# Side-chain swaps in an antibody Fv modelled against a YacL family protein

The target is a YacL family protein from Oceanospirillaceae, or possibly one domain of it.

Target sequence (residues cited without a prefix): MDHEFWFEGRKPIASVGDDLAAFGIWLTDEIGDDLKHLRALITTTELLMEGGLRDYRWQGKSMLLQLTRQEADVSAHTLYQDEDLHLEDESLSIQDFDQQAACGIEDFHELLLAWKDFIAS

Starting Fv (heavy chain H: and light chain L:, each numbered sequentially): VH: QVQLVQSGPEVKKPGASVKVSCKASGYTSTDSYISWVRQAPGQGLEWLGWIIFNNGKTNYAQKFQGRVTMTTDTSTSTASMELRSLRSDDTAVYYCARQEVRYIEDGGFEYVFELTPWGQGTLVTVSS VL: DIQMTQSPVSLSASVGDRVTITCRASQSVSSALNWYQQKPGRAPKLLIYYASRLQTGGPSRFSGRGSETEFSLTISSLQPEDFATYYCQQAYNYPLTFGQGTKLEIK

The predicted pose of the binder on its target:
Amino acid sequence: MDHEFWFEGRKPIASVGDDLAAFGIWLTDEIGDDLKHLRALITTTELLMEGGLRDYRWQGKSMLLQLTRQEADVSAHTLYQDEDLHLEDESLSIQDFDQQAACGIEDFHELLLAWKDFIAS
Amino acid sequence: QVQLVQSGPEVKKPGASVKVSCKASGYTSTDSYISWVRQAPGQGLEWLGWIIFNNGKTNYAQKFQGRVTMTTDTSTSTASMELRSLRSDDTAVYYCARQEVRYIEDGGFEYVFELTPWGQGTLVTVSS
Amino acid sequence: DIQMTQSPVSLSASVGDRVTITCRASQSVSSALNWYQQKPGRAPKLLIYYASRLQTGGPSRFSGRGSETEFSLTISSLQPEDFATYYCQQAYNYPLTFGQGTKLEIK
């Protein structure tokens, strides 16, 4: 999973490559440098991976995180649940990787650990 | 309401093995951890490890690695703990307990691992 | 391993007394600390979780406080049924570890 992390002033920024861009946006805008919440999500992910939890759902400010034992999914919850979304506006609903992404739970765990290490550095 | 009922007391010689069973009634969730804790006579509490009912995954305390085996049988709702190569200092009451995973939202996103309820305990005596 | 140290090891008190038992962790456990009550011949029973939250059905005379490395359990007015051994347990990291216990006896 290609990613780049850097600071813009004191704000940590994440970019995750290709069809996973929504995870970078989510890390930046929903998590940021909140180490308490990040550690809790790392723990949640580990509990899912070992079989101690079945699923997890967290509604952030603008994005929804959904975790199962196998997958992580992040999506912008309000912009694409409107029934007025036009079918002709396919670039927003089908190909907008800034608005939704999914990956394996193990890759998500590694991403969270990498973010934690970056923030602590 | 979950209740944990353990097998009866055991008397063993050094070098033997013992298997203690723990039956959940009122159903433990298939996602539940079962922890094993022992208490030597007049002593405190010592955690041996846990097992997850639904998949049999285990986590053993390092002190017991290589001597302990935990298993589950979901068809009978039973967890078991086997301790091998017994020594006299393994004489103790062995407890099973359901390990609850609490998520604390208003405390700043923390998990707490607590043991409730506990089985009644199984005395294992190791003597020559 | 996180070591948990309780103080005192034993304590004599009278019915109606206010009693405080302390627990120190060798490193921070945030607020992930539990208290158990054990009567002779009985299994331990969860009393306080997350440092300060009373388990459902627990008597209100029990309270817990503290965070990080220093915690206490207070019984505001001892009752005859409160004479037992009390254990703290950190719930932050594996292995789960317990204090050595505090035996509370009738004076």

All structures and all changes in binding described here come from prediction, not from measurement.

## Step 1. H:p.Phe109Val

With H:p.Phe109Val, the Fv is predicted to bind far worse than the starting design, which remains the template (the best design so far). H:Phe109, in CDR-H3, rests against His37 on a target helix. With valine there, the complex cannot be modelled reliably, leaving no new contacts to examine. The loop may depend on the larger side chain in this particular template.

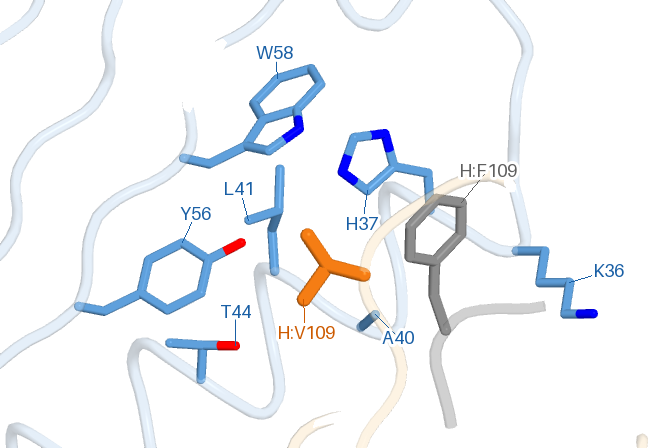
H:p.Phe109Val near target His37, Ala40, Tyr56 and Trp58, with the old side chain in gray, the new one in orange and target residues in blue. Throughout, dashed lines are the polar contacts of just the one model drawn; the text follows the consensus of the predictions, so the two can differ.

## Step 2. H:p.Gly108Gln

Computed binding is essentially unchanged by H:p.Gly108Gln, and the swap is not kept. The CDR-H3 glycine only grazes Lys36, whereas the glutamine hydrogen-bonds to it through the backbone. Such an exposed bond competes with water, which may be why it adds so little.

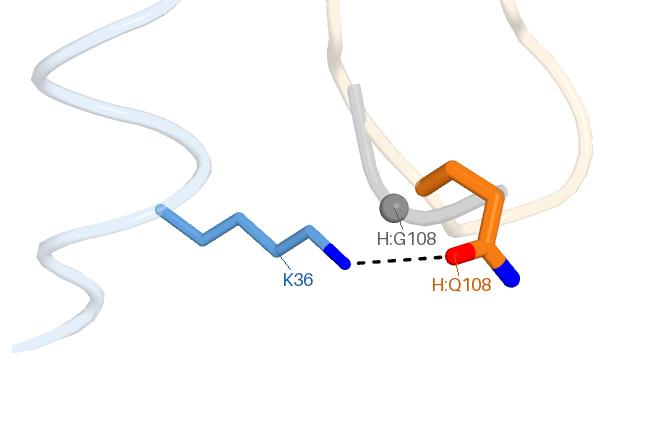
H:p.Gly108Gln beside target Lys36.

## Step 3. H:p.Gly108Tyr

H:p.Gly108Tyr is predicted to impair binding, so the template stands. Unlike glycine, the tyrosine lies against both Lys36 and His37, but H:Ile52 in CDR-H2 loses its contact with Gly51. The bulky ring may nudge the Fv enough to loosen the other end of the interface.

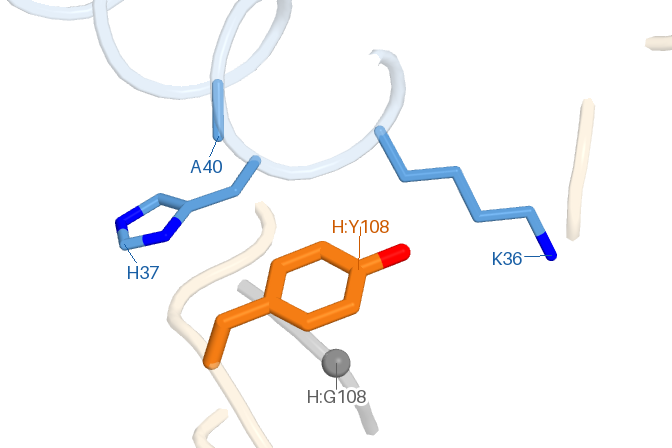
H:p.Gly108Tyr with target Lys36, His37 and Ala40, the old binder being superimposed on the new pose.

## Step 4. H:p.Tyr111Leu

Predicted affinity increases with H:p.Tyr111Leu, and this design becomes the template. The CDR-H3 tyrosine covers Thr43, Thr44 and Leu47 and hydrogen-bonds to Thr44. Leucine sits instead against Ala40 and Thr43, on the same helix.

Other residues gain contacts: H:Tyr103 takes over hydrogen bonding to Thr44, H:Val101 meets Leu47, and H:Ile52 reaches Gly52. A smaller aliphatic side chain seems to suit the shallow alanine and threonine surface while letting its neighbors approach the target.

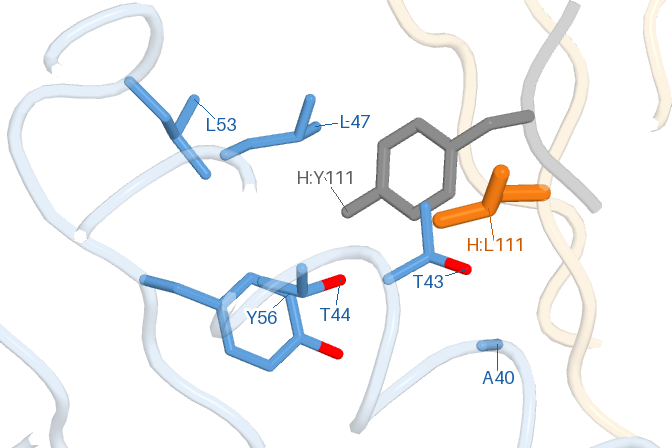
H:p.Tyr111Leu with target Ala40, Thr43, Thr44 and Leu47.

## Step 5. L:p.Ser30Trp

L:p.Ser30Trp leaves predicted affinity about where it is and is set aside. The serine, in CDR-L1, scarcely reaches Lys36, while tryptophan spreads over Leu35, Lys36 and Arg39. Meanwhile, H:Thr30 loses a hydrogen bond to Arg54. An indole can stack against the long side chains of lysine and arginine, but any benefit may be offset by that loss.

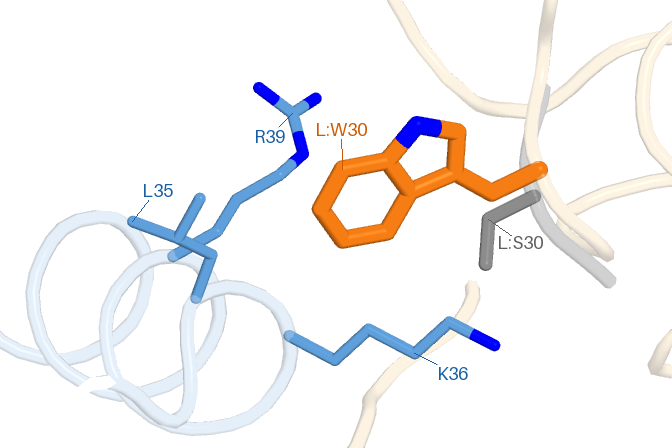
L:p.Ser30Trp with target Leu35, Lys36 and Arg39.

## Step 6. H:p.Tyr103Trp

The Fv carrying H:p.Tyr103Trp is predicted to bind about as well as the template, which keeps its tyrosine. This CDR-H3 residue hydrogen-bonds to Thr44 and leans on Tyr56, in a target strand. Tryptophan does both and adds packing against Thr44 and Leu53. Either side chain offers an aromatic face with a hydrogen-bond donor, which may be all the site needs.

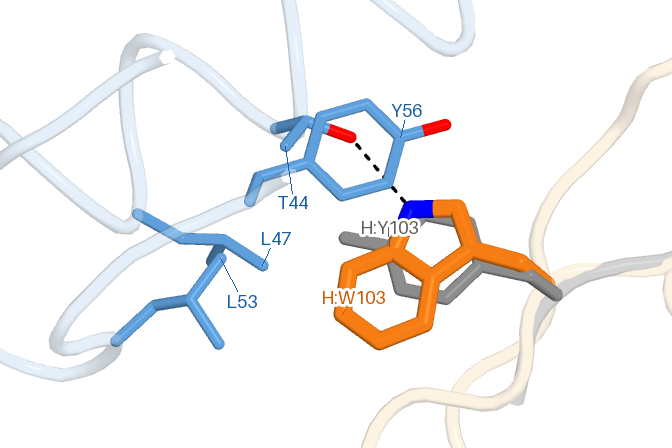
H:p.Tyr103Trp among target Thr44, Leu47, Leu53 and Tyr56.

## Step 7. H:p.Phe109Val

Made on the current template, H:p.Phe109Val is predicted to improve binding and is carried forward. Here the phenylalanine contacts His37, Ala40 and Tyr56. Valine retains His37 and Ala40 and exchanges Tyr56 for Leu41 and Trp58, while H:Glu105 gains a hydrogen bond to Tyr56.

The only difference from step 1 is H:p.Tyr111Leu, so the effect of valine depends on that nearby swap. Leucine plausibly reseats the loop so that a compact, branched side chain fits between the helix and Trp58.

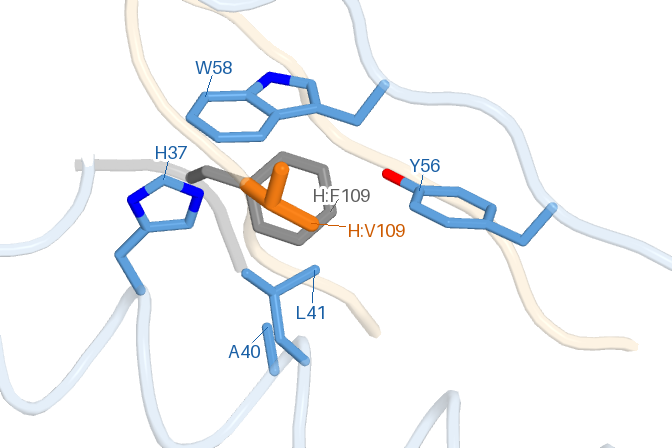
H:p.Phe109Val among target His37, Ala40, Leu41, Tyr56 and Trp58.

## Step 8. H:p.Tyr33Arg

Computed binding goes down sharply with H:p.Tyr33Arg, and the swap is discarded. H:Tyr33, in CDR-H1, lies across Leu47, Glu50 and Gly52, where the helix gives way to a loop, and hydrogen-bonds to Glu50. The arginine variant yields no dependable pose. Although arginine could in principle pair with the glutamate, its flexible, charged side chain is probably a poor substitute for the ring.

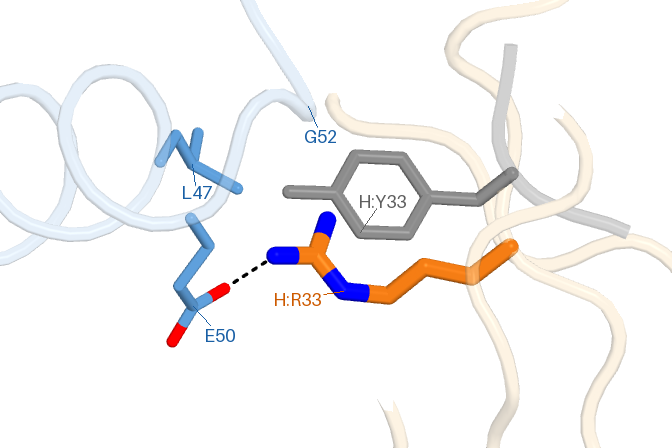
H:p.Tyr33Arg with target Leu47, Glu50 and Gly52.

## Step 9. L:p.Asn93Leu

L:p.Asn93Leu has no clear effect on computed binding, and the template is retained. The CDR-L3 asparagine hydrogen-bonds to Arg39, whereas leucine makes no lasting contact with the target. The bond from H:Glu105 to Tyr56 and the contact of H:Val109 with Ala40 also disappear. None of these interactions appears to contribute much.

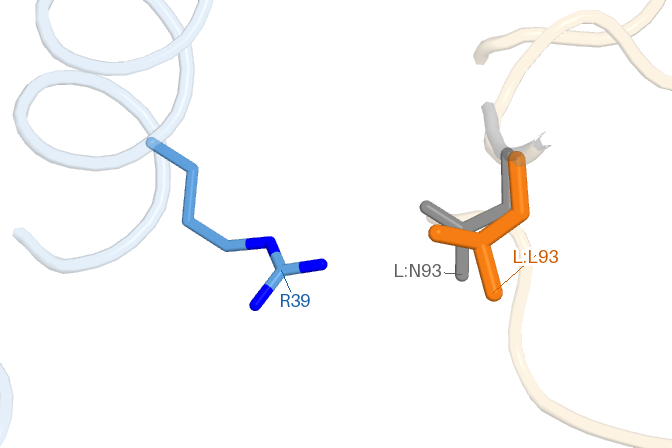
L:p.Asn93Leu beside target Arg39.

## Step 10. H:p.Tyr33Ala

A large drop in predicted affinity follows H:p.Tyr33Ala, so the tyrosine stays. Alanine keeps neither the packing against Leu47, Glu50 and Gly52 nor the hydrogen bond to Glu50. The Fv shifts on the target, and H:Tyr103 no longer packs against Thr44, nor does H:Glu105 bond to Tyr56. Together with step 8, this suggests that the tyrosine anchors the pose, although the roles of ring and hydroxyl are not separated.

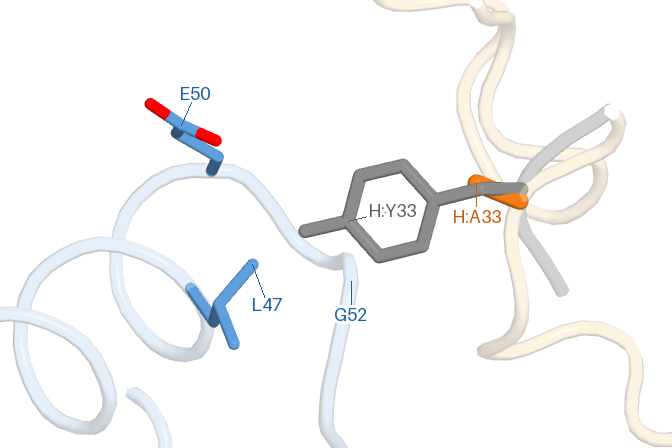
H:p.Tyr33Ala with target Leu47, Glu50 and Gly52.

## Step 11. H:p.Val101Trp

The H:p.Val101Trp variant is predicted to bind much worse and is dropped. Valine and tryptophan both touch Leu47 from this CDR-H3 position, so the larger residue gains no new partner. Further along the loop, H:Tyr103 loses its packing against Thr44, H:Glu105 its bond to Tyr56, and H:Val109 its contact with Ala40. Some of these also vanish harmlessly in step 9, so crowding by the indole seems a likelier cause.

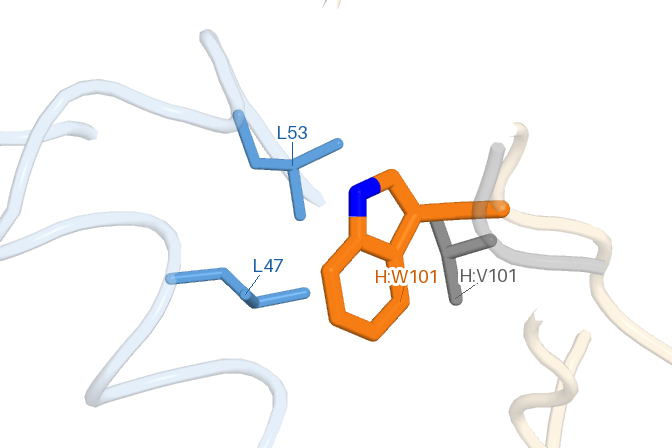
H:p.Val101Trp near target Leu47 and Leu53.

## Step 12. L:p.Asn93Ser

Predicted affinity holds roughly steady with L:p.Asn93Ser, which is not adopted. Serine is polar but shorter than asparagine, and it neither preserves the bond to Arg39 nor finds another stable partner. The same CDR-H3 contacts lapse as in step 11, this time without a penalty. With leucine also tolerated, the asparagine appears dispensable.

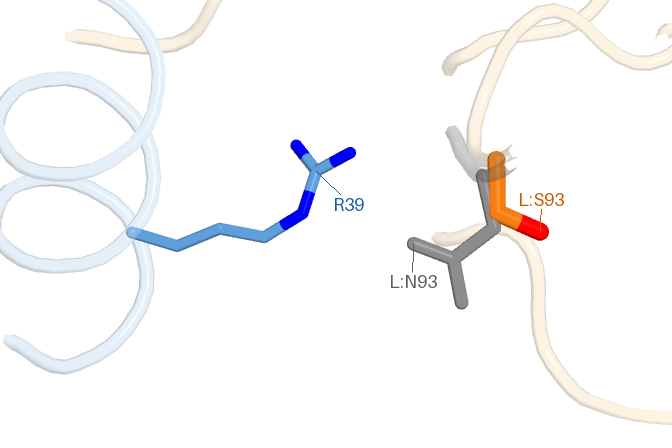
L:p.Asn93Ser beside target Arg39.

## Step 13. H:p.Val101Arg

H:p.Val101Arg is predicted to impair binding severely, and the template is unchanged. Valine makes a nonpolar contact with Leu47, but with arginine no trustworthy arrangement of the complex emerges. Arginine and tryptophan are both much larger than valine, which points to limited room. Placing a charge against leucine may add to the cost.

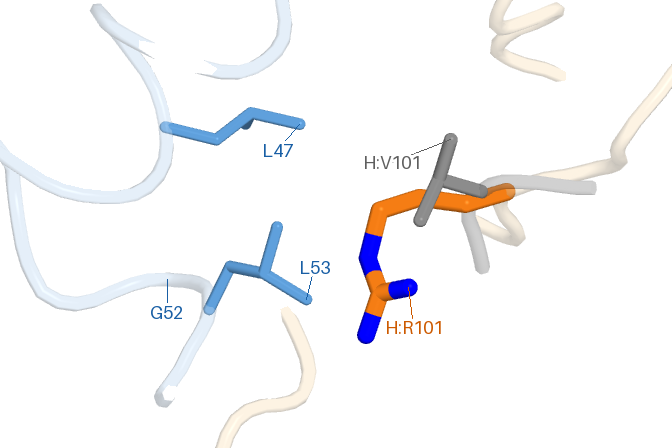
H:p.Val101Arg near target Leu47, Gly52 and Leu53.

## Step 14. H:p.Gly108His

With H:p.Gly108His, computed binding stays much the same, and glycine is kept. In this template the glycine just brushes His37 and Trp58. Histidine rests against Asp34 and His37 and hydrogen-bonds to Asp34. As with glutamine in step 2, a new polar contact brings no net gain, perhaps because it merely replaces bonds to water.

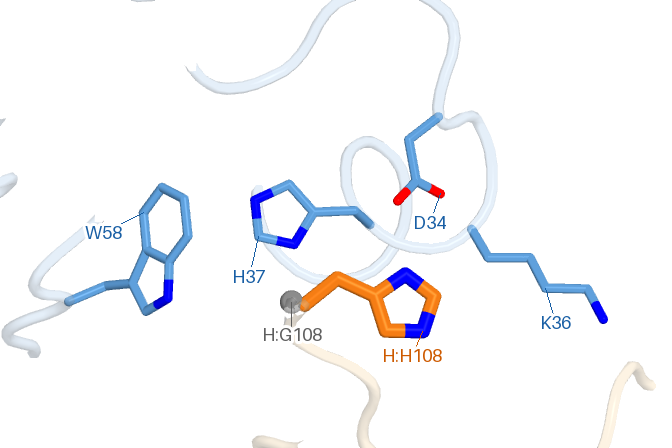
H:p.Gly108His with target Asp34, Lys36, His37 and Trp58.

## Step 15. H:p.Glu110Asp

Computed binding goes up with H:p.Glu110Asp, giving a new template. Both acidic residues sit against Lys36 from this CDR-H3 position. Elsewhere, the packing of H:Tyr103 against Thr44, the bond from H:Glu105 to Tyr56 and the contact of H:Val109 with Ala40 are lost. The contacts therefore do not account for the gain. One possibility is that the shorter side chain holds its negative charge near the lysine with less flexibility.

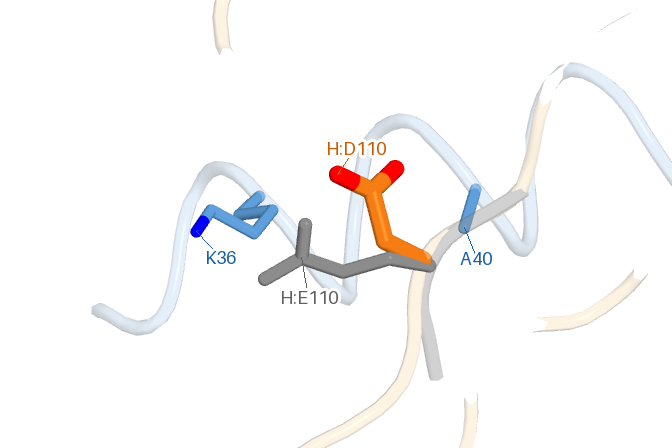
H:p.Glu110Asp near target Lys36 and Ala40.

## Step 16. L:p.Tyr92Phe

L:p.Tyr92Phe is predicted to make little difference to binding and is not retained. The CDR-L3 tyrosine lies against Arg39 and hydrogen-bonds to it through the backbone. Phenylalanine preserves the packing, though that bond is no longer seen. Neither the hydroxyl nor the backbone bond seems necessary.

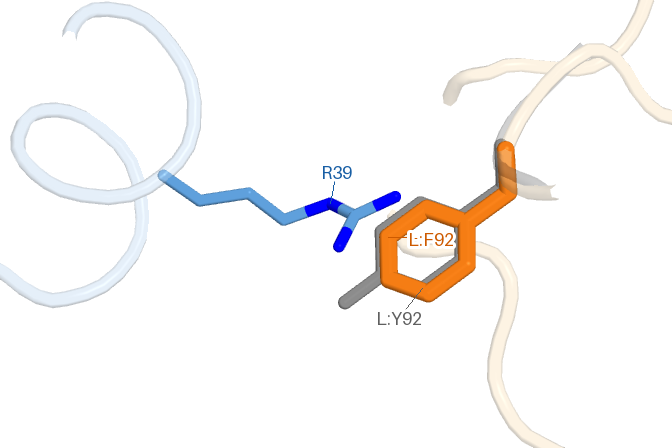
L:p.Tyr92Phe beside target Arg39.

## The resulting design

The best design overall is the template from step 15, H:p.Phe109Val + H:p.Glu110Asp + H:p.Tyr111Leu. It is predicted to bind far better than the starting Fv, and its interface is modelled with confidence.

Final sequence: VH: QVQLVQSGPEVKKPGASVKVSCKASGYTSTDSYISWVRQAPGQGLEWLGWIIFNNGKTNYAQKFQGRVTMTTDTSTSTASMELRSLRSDDTAVYYCARQEVRYIEDGGVDLVFELTPWGQGTLVTVSS VL: DIQMTQSPVSLSASVGDRVTITCRASQSVSSALNWYQQKPGRAPKLLIYYASRLQTGGPSRFSGRGSETEFSLTISSLQPEDFATYYCQQAYNYPLTFGQGTKLEIK

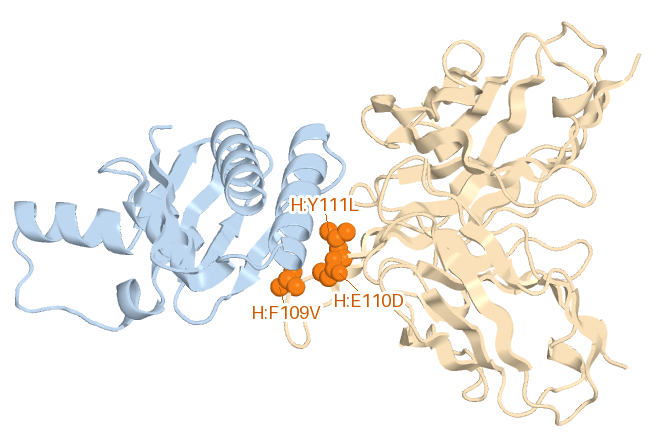
The final complex, with the target in pale blue, the Fv in pale orange and the side chains that differ from the start as orange spheres.

## What the predictions favor against this target

The modelled interface follows the target helix from Lys36 to Glu50 and extends onto the adjoining loop and strand. At the Glu50 end, the predictions favor tyrosine at H:33 and a small nonpolar residue, valine, at H:101 against Leu47. H:Trp50, H:Ile52, H:Asn55 and H:Lys57 also surround Glu50, and H:Phe113 covers Thr43 and Leu47, but these positions are untested.

Along the rest of the helix, compact side chains are favored: leucine at H:111 against Ala40 and Thr43, aspartate at H:110 beside Lys36, and valine at H:109 against His37 and Trp58. That valine helps only once the leucine is in place. At H:103, either tyrosine or tryptophan can bridge Thr44 and Tyr56.

The predictions argue against replacing H:Tyr33 with alanine or arginine, enlarging H:Val101, or placing tyrosine at H:108. Extra contacts from H:108 or L:30 bring no computed gain, and the light chain's hydrogen bonds to Arg39 appear individually expendable. On this surface, a close fit of CDR-H3 seems to matter more than added bulk.